# Editing a minibinder against a Pseudomonadota thioesterase

The target was a thioesterase from Pseudomonadota.

Target sequence: MARIVFDLPAHFGFSTELQVYISHVNQGGHLDNAQLLSLVSEARVRFFKSLGYTEADVAGLSTVVGDMLAQYKSEAFHGETLRVQMTPQDFNRYGFDLVFRMTEKSQGREVARGKTGIVFIDRAARRPAPIPEPVRQLLLVAGSAPS

Starting minibinder: RRRRYTLLEEEEEEFPADFDGIRLYVTQTIYYLRDDDGDEVVIIVFERLFFDDDDDDDDFSVVFIVYDYDPSNGRLRLVRVITFRFRRR

Here is the predicted structure of the unmutated complex.
Amino acid sequence: MARIVFDLPAHFGFSTELQVYISHVNQGGHLDNAQLLSLVSEARVRFFKSLGYTEADVAGLSTVVGDMLAQYKSEAFHGETLRVQMTPQDFNRYGFDLVFRMTEKSQGREVARGKTGIVFIDRAARRPAPIPEPVRQLLLVAGSAPS
Amino acid sequence: RRRRYTLLEEEEEEFPADFDGIRLYVTQTIYYLRDDDGDEVVIIVFERLFFDDDDDDDDFSVVFIVYDYDPSNGRLRLVRVITFRFRRR
Repeated sequence: MARIVFDLPAHFGFSTELQVYISHVNQGGHLDNAQLLSLVSEARVRFFKSLGYTEADVAGLSTVVGDMLAQYKSEAFHGETLRVQMTPQDFNRYGFDLVFRMTEKSQGREVARGKTGIVFIDRAARRPAPIPEPVRQLLLVAGSAPS
Repeated sequence: RRRRYTLLEEEEEEFPADFDGIRLYVTQTIYYLRDDDGDEVVIIVFERLFFDDDDDDDDFSVVFIVYDYDPSNGRLRLVRVITFRFRRR
């Protein structure tokens, strides 16, 4: 029997807005659970971009996803705008968790929360690589940014 | 203790993937859970094997990314990276 307790951090330094398009909606008229994760992926790309990076190039390293967690709190529907907040958390030698919270913009209804586990990869060495110290510091600053 | 999660289903799939021209195999395990309030929780774990291609004709490597999954907090920690180097023959 698995037991999960997932607590959000007190502060999110990054926020972006995404719309639920008709291609995201399942036969039941609401955002599909798998499509929700793809919206989280879009928000993650925007997070790295806000720091001057891409997922493929963070100071010469690449990133891969080691794991994902999503807690689905409520449904989202076509035409809604979702606010996705993100912050780095739980750093280790090779990566960190990018924690997210997704809320519907107009009513503030929580749609989902979770995280994506990020692992840095040295492509030339073909193995995980330690987070470069300048990158670690930038991520810590981003997590503390006023939002 | 207080809050409990029920494992509803576990799926495992292995598939080939291309990472920057390197062939690798990814094992995806999906855990479908439900908490005491009826909320759906999904956890996806990707275990990646990197194969050193044959640029080094006599050697190849297998890299395991090893995670320690803690279901009590839903966190996956990277515990260790293991590289085995093999010589042909």

Every structure and outcome here came from computation, and none was measured at the bench.

## The binder's strands and loops

The first mutant, F19W with V42Y, ranked worse than the starting design. It enlarged an aromatic ring on binder strand 1 and added another on strand 3. Neither design could be placed reliably on the target, so no contact explained the difference, and the start remained the current lead.

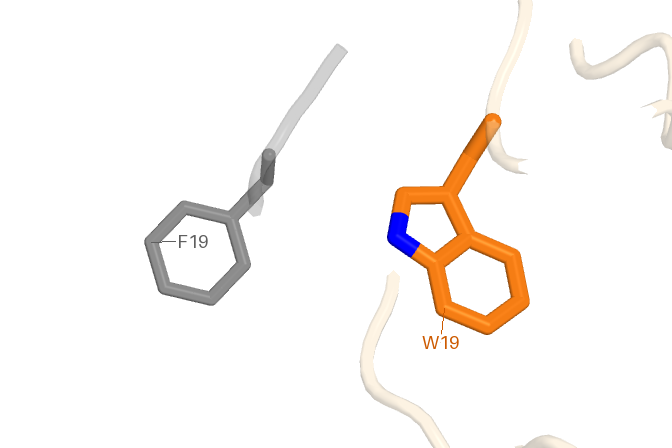
F19W, with the old binder overlaid on the new pose, the old side chain gray and the new one orange; target residues, blue in close-ups, are too distant to appear. Each close-up shows one of several predicted models, with close polar atoms joined by dashes; the description keeps to bonds found in a majority of the models.

Y5I, P71V and R75N together reduced predicted binding. Two binder loops received branched hydrophobic residues, and strand 6 lost a positive charge. The binder's placement was still uncertain, leaving the cause open.

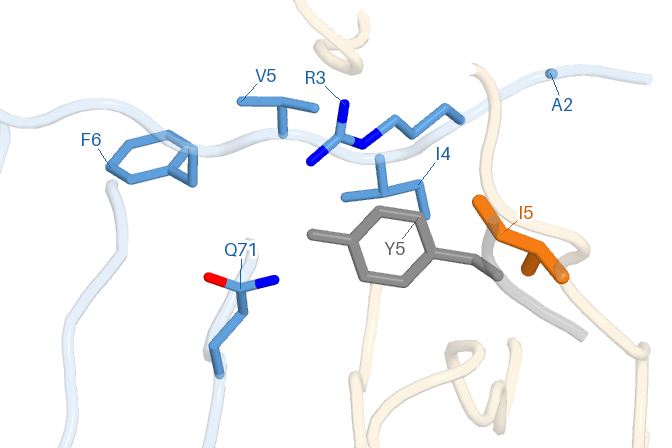
Y5I beside target residues Ala2 to Phe6 and Gln71.

With I44L, F50M and I65A, the modelled interaction got weaker. These edits reshaped two hydrophobic side chains on strand 3 and trimmed one in a loop. Lost hydrophobic bulk may have mattered, but there was no dependable interface to check that against.

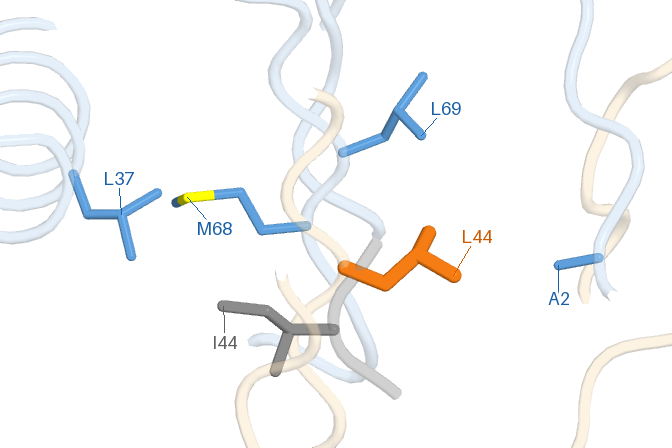
I44L with target Ala2, Leu37, Met68 and Leu69.

E40A with D55S left predicted binding essentially unchanged. Removing acidic groups from strand 3 and a loop did not settle the binder onto a site, and the pair was not kept.

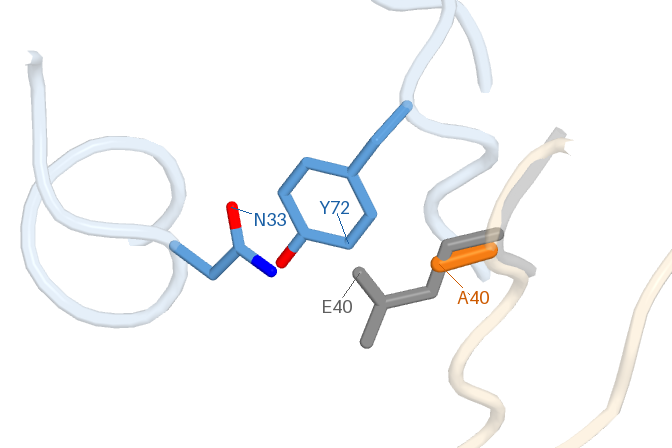
E40A near target Asn33 and Tyr72.

The mutant carrying L76Y and L78Q ranked about level with the current lead. Two leucines on binder strand 6 became more polar, uncharged residues. No clear binding mode emerged, and these edits were also dropped.

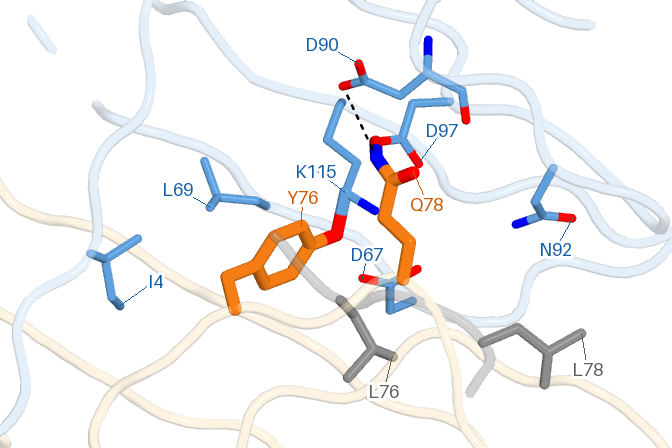
L78Q and L76Y in an overlay of the binders, with target residues including Leu69, Asp90, Asp97 and Lys115.

V42Y with L78Y sent computed binding down. Both edits replaced aliphatic side chains with bulkier phenolic rings, on strands 3 and 6. Whether either ring met the target could not be judged from so uncertain a model.

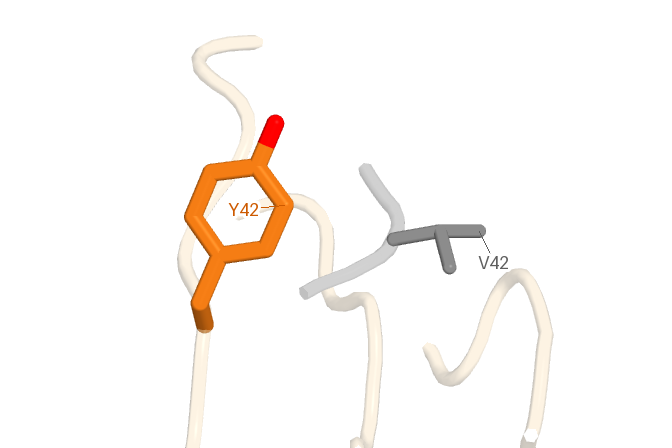
V42Y after superposing the binders, with no target residue near enough to draw.

Pairing V42F with P71W weakened the modelled interaction, and the placement stayed unresolved. Each aromatic tried at binder position 42 had now accompanied a decline, but always alongside another edit, here the exchange of a rigid loop proline for tryptophan.

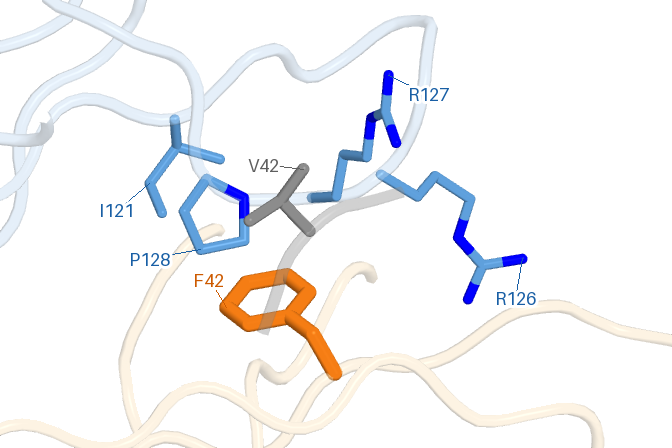
V42F in an overlay, with target Ile121, Arg126, Arg127 and Pro128.

The V45Y and D52Y mutant ranked worse. It put tyrosines on strand 3 and in the following loop, removing a negative charge. The extra aromatic surface did not give the binder a defined site.

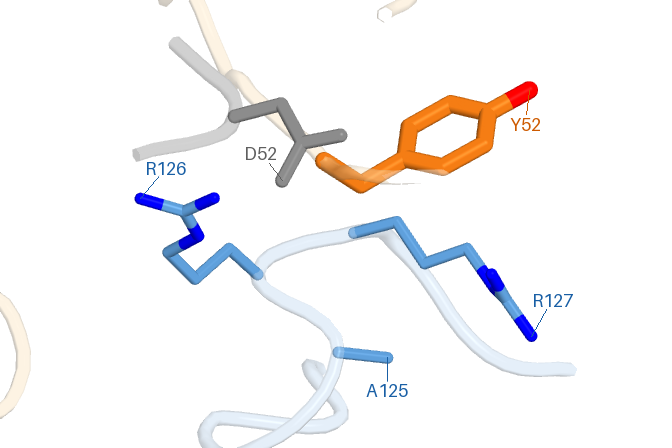
D52Y with the binders superposed, beside target Ala125, Arg126 and Arg127.

Under E40N and I44M, predicted binding fell. Asparagine is a poor strand former and methionine lacks isoleucine's β-branch, so strand 3 may have suffered, though no trustworthy complex was available to support that idea. The starting design was still the current lead.

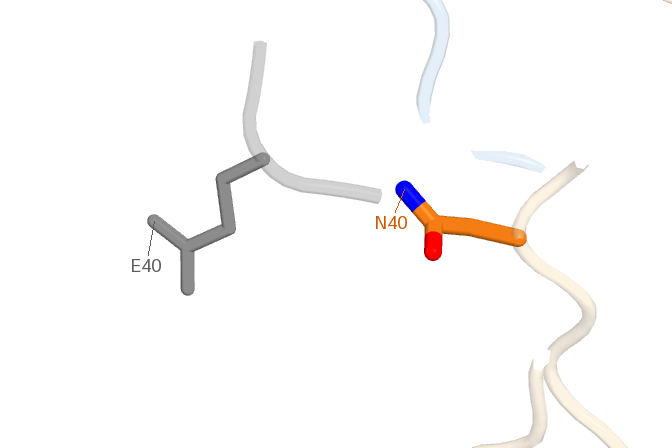
E40N with the old binder laid over the new pose and no target residue in range.

## The surface around target Asp67

D20S with Y67H improved predicted binding, and this mutant became the current lead. The binder now had a well-defined position. Its Ser20, in a loop, lay against target Arg123, while its His67, on strand 5, rested on target Gly66 and Asp67. A smaller polar ring may have fitted this stretch of target strand more easily than tyrosine, but the edits arrived together and either could have been responsible.

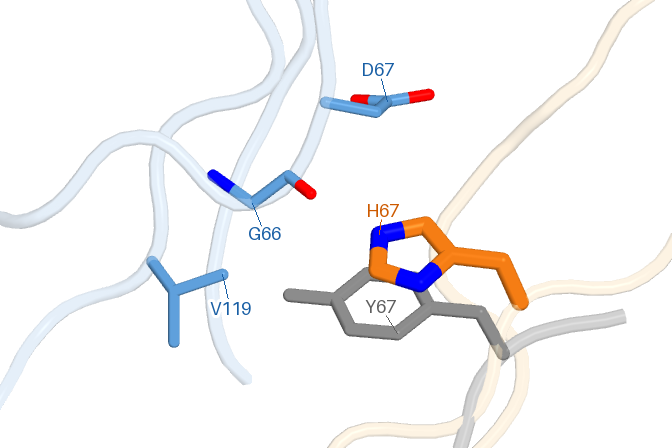
Y67H with target Gly66, Asp67 and Val119.

Adding I65P, V66T and R75Y made the modelled interaction stronger, and all three were carried forward. Binder Val66 had lacked a steady partner, whereas Thr66 hydrogen-bonded to target Asp67 and Lys115 and also engaged Asp67 through its backbone. Threonine keeps valine's shape but adds a hydroxyl that can both donate and accept, a plausible match for neighbouring acidic and basic groups.

The other edits gave up contacts. Binder Ile65 had leaned on target Val119 and Pro128, while Pro65 only grazed target Asp67. Binder Arg75 had formed a salt bridge with target Asp90, and its replacement found no regular partner. The whole binder shifted as well, bringing its His67 against target Lys115 and taking its Arg2 off target Val5. Binder Arg3 and Arg4 also moved clear of the like charges on target Lys73 and Arg3, so relief of repulsion may have contributed.

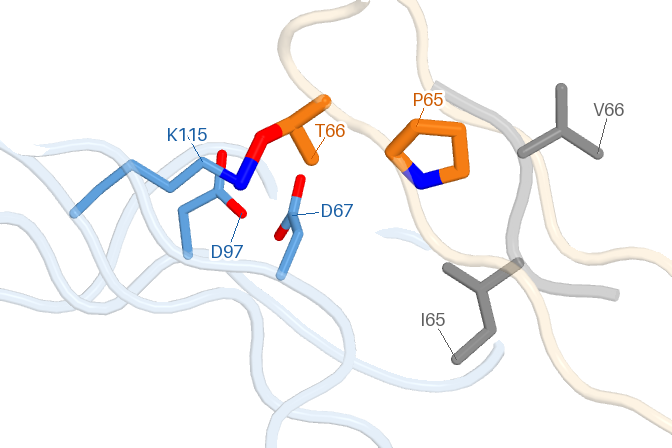
V66T and I65P in an overlay of the binders, with target Asp67, Asp97 and Lys115.

With V45N and H67L, computed binding went up, making this mutant the current lead. Binder Leu67 kept the histidine's contact with target Lys115, added packing against target Leu69 and made a backbone hydrogen bond to target Asp67. Leucine probably suited the nonpolar surface offered by another leucine and a lysine's aliphatic stem. Binder position 45 only brushed target Gly66 and Asp67 before and after, which pointed toward H67L without isolating it. Elsewhere, binder Phe50 met target Ile121 and binder Ser61 met target Arg127.

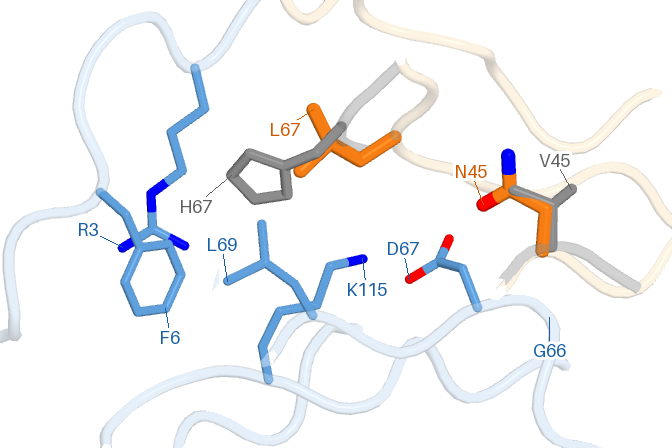
H67L and V45N among target residues including Gly66, Asp67, Leu69 and Lys115.

## Target Leu69, Asp90 and Asp97

The I43L and L78R mutant ranked better and took over as the current lead. On strand 6, binder Leu78 had made only glancing contact with target Ala2. The arginine lay along target Asp90 and formed salt bridges with both Asp90 and Asp97, apparently outweighing its closeness to the positive target Lys115. Glutamine and tyrosine, tried here earlier, could not offer that charge, although they were tested in a binder with no settled position.

Binder residue 43 packed against target Leu69 as either isomer. Binder Asn45 and Leu76 gained contacts with target Asp67 and Leu69, respectively, while packing was lost between binder Phe46 and target Gly66 and between binder Ser61 and target Arg127. The salt bridges were the likeliest explanation, but L78R was never tested alone.

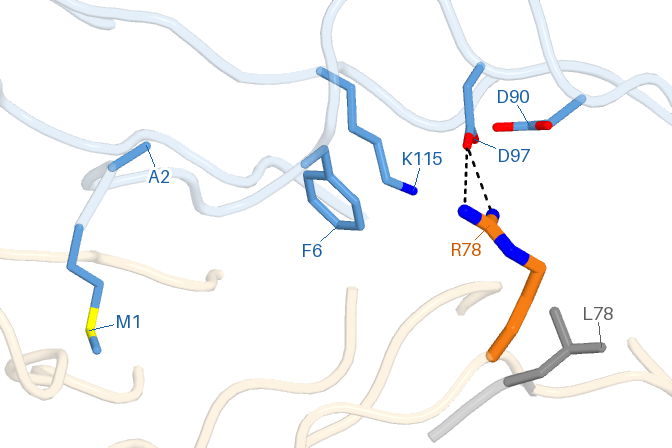
L78R with target residues including Asp90, Asp97 and Lys115.

## The target's strand edge and its flanks

E40I, R77V and T83V together reduced predicted binding and were discarded. On strand 3, binder Glu40 had hydrogen-bonded to target Asn33. Isoleucine kept the main-chain bond to target Tyr72 but had no polar group to offer the asparagine. On strand 7, binder Thr83 had touched target Tyr94 and Pro128, and valine retained only the proline. Binder Phe50 also came off target Arg126. New contacts, from binder Val77 to target Met1 and binder Val41 to target Leu69, evidently did not compensate.

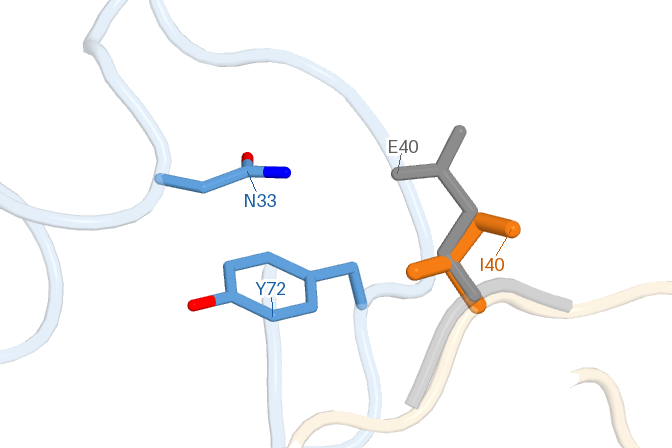
E40I alongside target Asn33 and Tyr72.

When R2P was combined with E40I, computed binding went down. Binder Ile40 now packed against target Tyr72, and binder Pro2 reached target Arg3 and Val5, where the arginine had held no lasting contact. The bond to target Asn33 was again missing, however. Two declines sharing E40I suggested that this polar contact was worth more than the added packing. The earlier neutral result with E40A did not contradict this, since that binder had no defined interface to disturb.

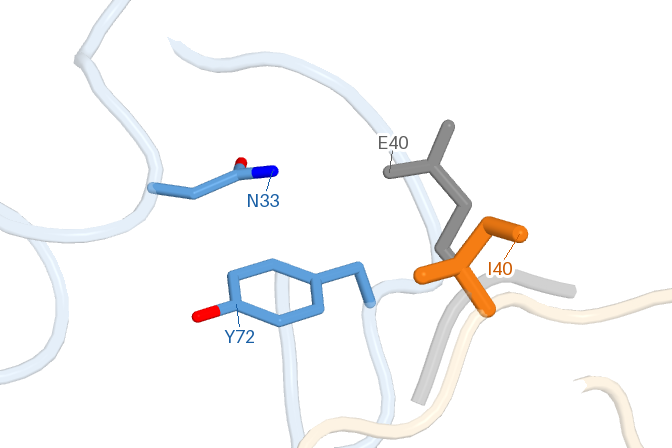
E40I in this mutant, with target Asn33 and Tyr72.

F19V with I82P gave a weaker modelled interaction. Binder Phe19 had stretched from strand 1 across target Ser62, Val64 and Ile121, and valine, presumably too short, held none of them. In the loop before strand 7, binder Ile82 had rested on target Tyr94, a contact that proline lost. Both edits stripped away nonpolar packing, and binder Val63 also left target Pro128, so the cost could not be assigned to one position.

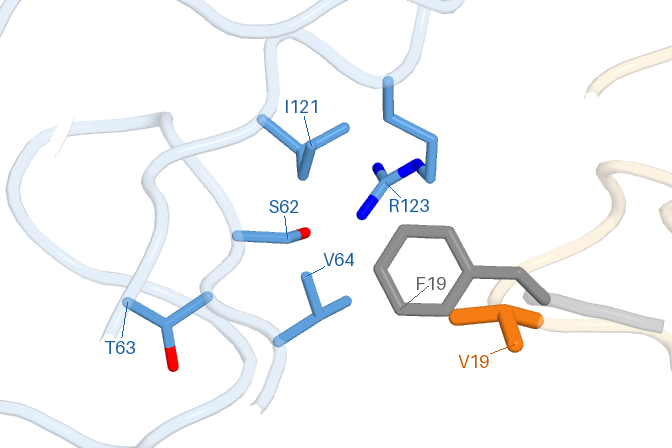
F19V facing target Ser62, Thr63, Val64, Ile121 and Arg123.

The mutant with I44N, D53W and V63S ranked far worse than the current lead. Binder Asn44 preserved the main-chain hydrogen bond to target Met68. On strand 4, binder Ser63 gave up valine's packing against target Pro128 and merely skimmed target Tyr94. Binder Trp53 found no steady partner, where the aspartate had lightly touched target Arg126, and binder Phe50 lost that arginine too.

These contacts did not fully explain so large a drop. One possibility was that replacing two β-branched hydrophobic residues with polar ones undermined the binder's sheet or left polar groups in a nonpolar environment.

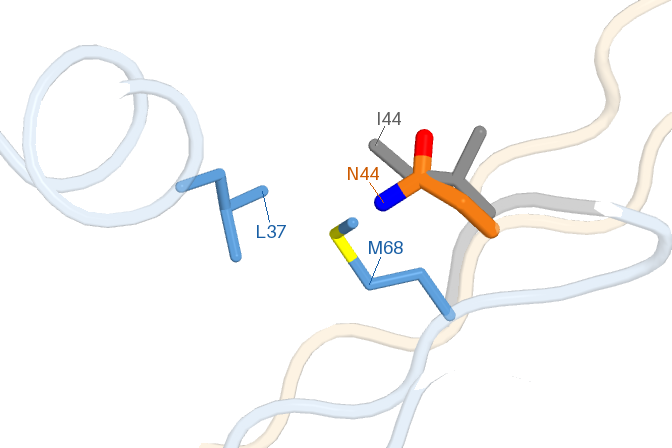
I44N next to target Leu37 and Met68.

R3L with F19D lowered predicted binding, leaving the current lead in place. Binder position 3 had no consistent target contact in either form. Binder Asp19 gained a salt bridge and a backbone hydrogen bond with target Arg123, but abandoned target Ser62, Val64 and Ile121. Taken with F19V, this suggested that covering that patch mattered more than an ion pair on a nearby loop. Binder Asn45 and Leu76 also lost their packing, as in every mutant made from this lead, so those losses said little about any particular edit.

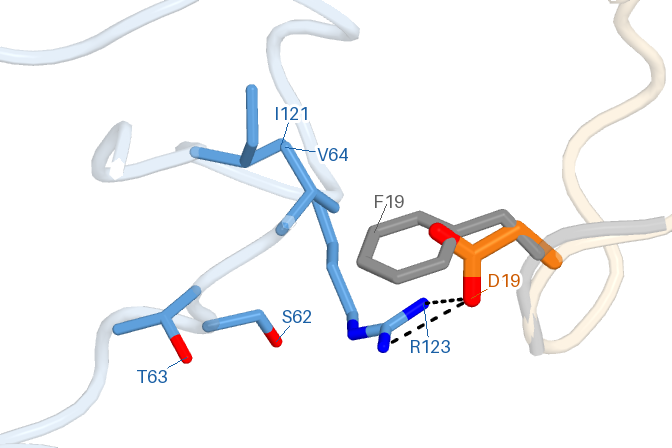
F19D with target Ser62, Thr63, Val64, Ile121 and Arg123.

## The interface as a whole

The best design was the one produced by I43L and L78R, which also carried D20S, V45N, I65P, V66T, Y67L (by way of histidine) and R75Y. It ranked far better than the start, and its interface was confidently predicted.

Final minibinder: RRRRYTLLEEEEEEFPADFSGIRLYVTQTIYYLRDDDGDEVVLINFERLFFDDDDDDDDFSVVFPTLDYDPSNGYLRRVRVITFRFRRR

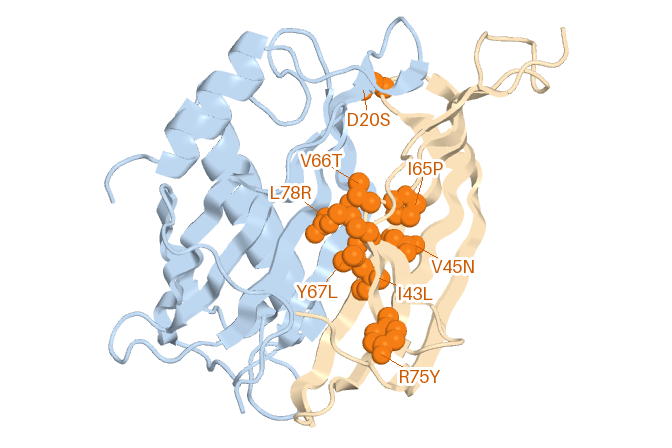
The final complex, with the target pale blue, the binder pale orange and side chains that differ from the start shown as orange spheres.

The predictions favored a binder that paired a strand with the target's, with binder Glu40, Val42, Ile44 and Phe46 bonding main chain to main chain with target Tyr72, Ala70, Met68 and Gly66. All four binder residues were present from the start, yet a defined complex appeared only after edits elsewhere.

Around that strand, the favored side chains matched the local chemistry. On the polar side, these were a small hydroxyl residue at binder position 66 for target Asp67 and Lys115, arginine at 78 for target Asp90 and Asp97, and a hydrogen-bonding residue at 40 for target Asn33. On the nonpolar side, they were aliphatic residues at binder positions 43, 67 and 76 around target Leu69, phenylalanines at 19 and 50 by target Ile121, and β-branched residues at 63, 82 and 83 over target Tyr94 and Pro128.

The predictions disfavored shrinking or charging binder Phe19, putting isoleucine at 40 and, most sharply, the combination that made 44 and 63 polar. Scattering large aromatics over a binder with no defined site did not help either. Because every mutant carried several edits, each single-position preference remained an inference.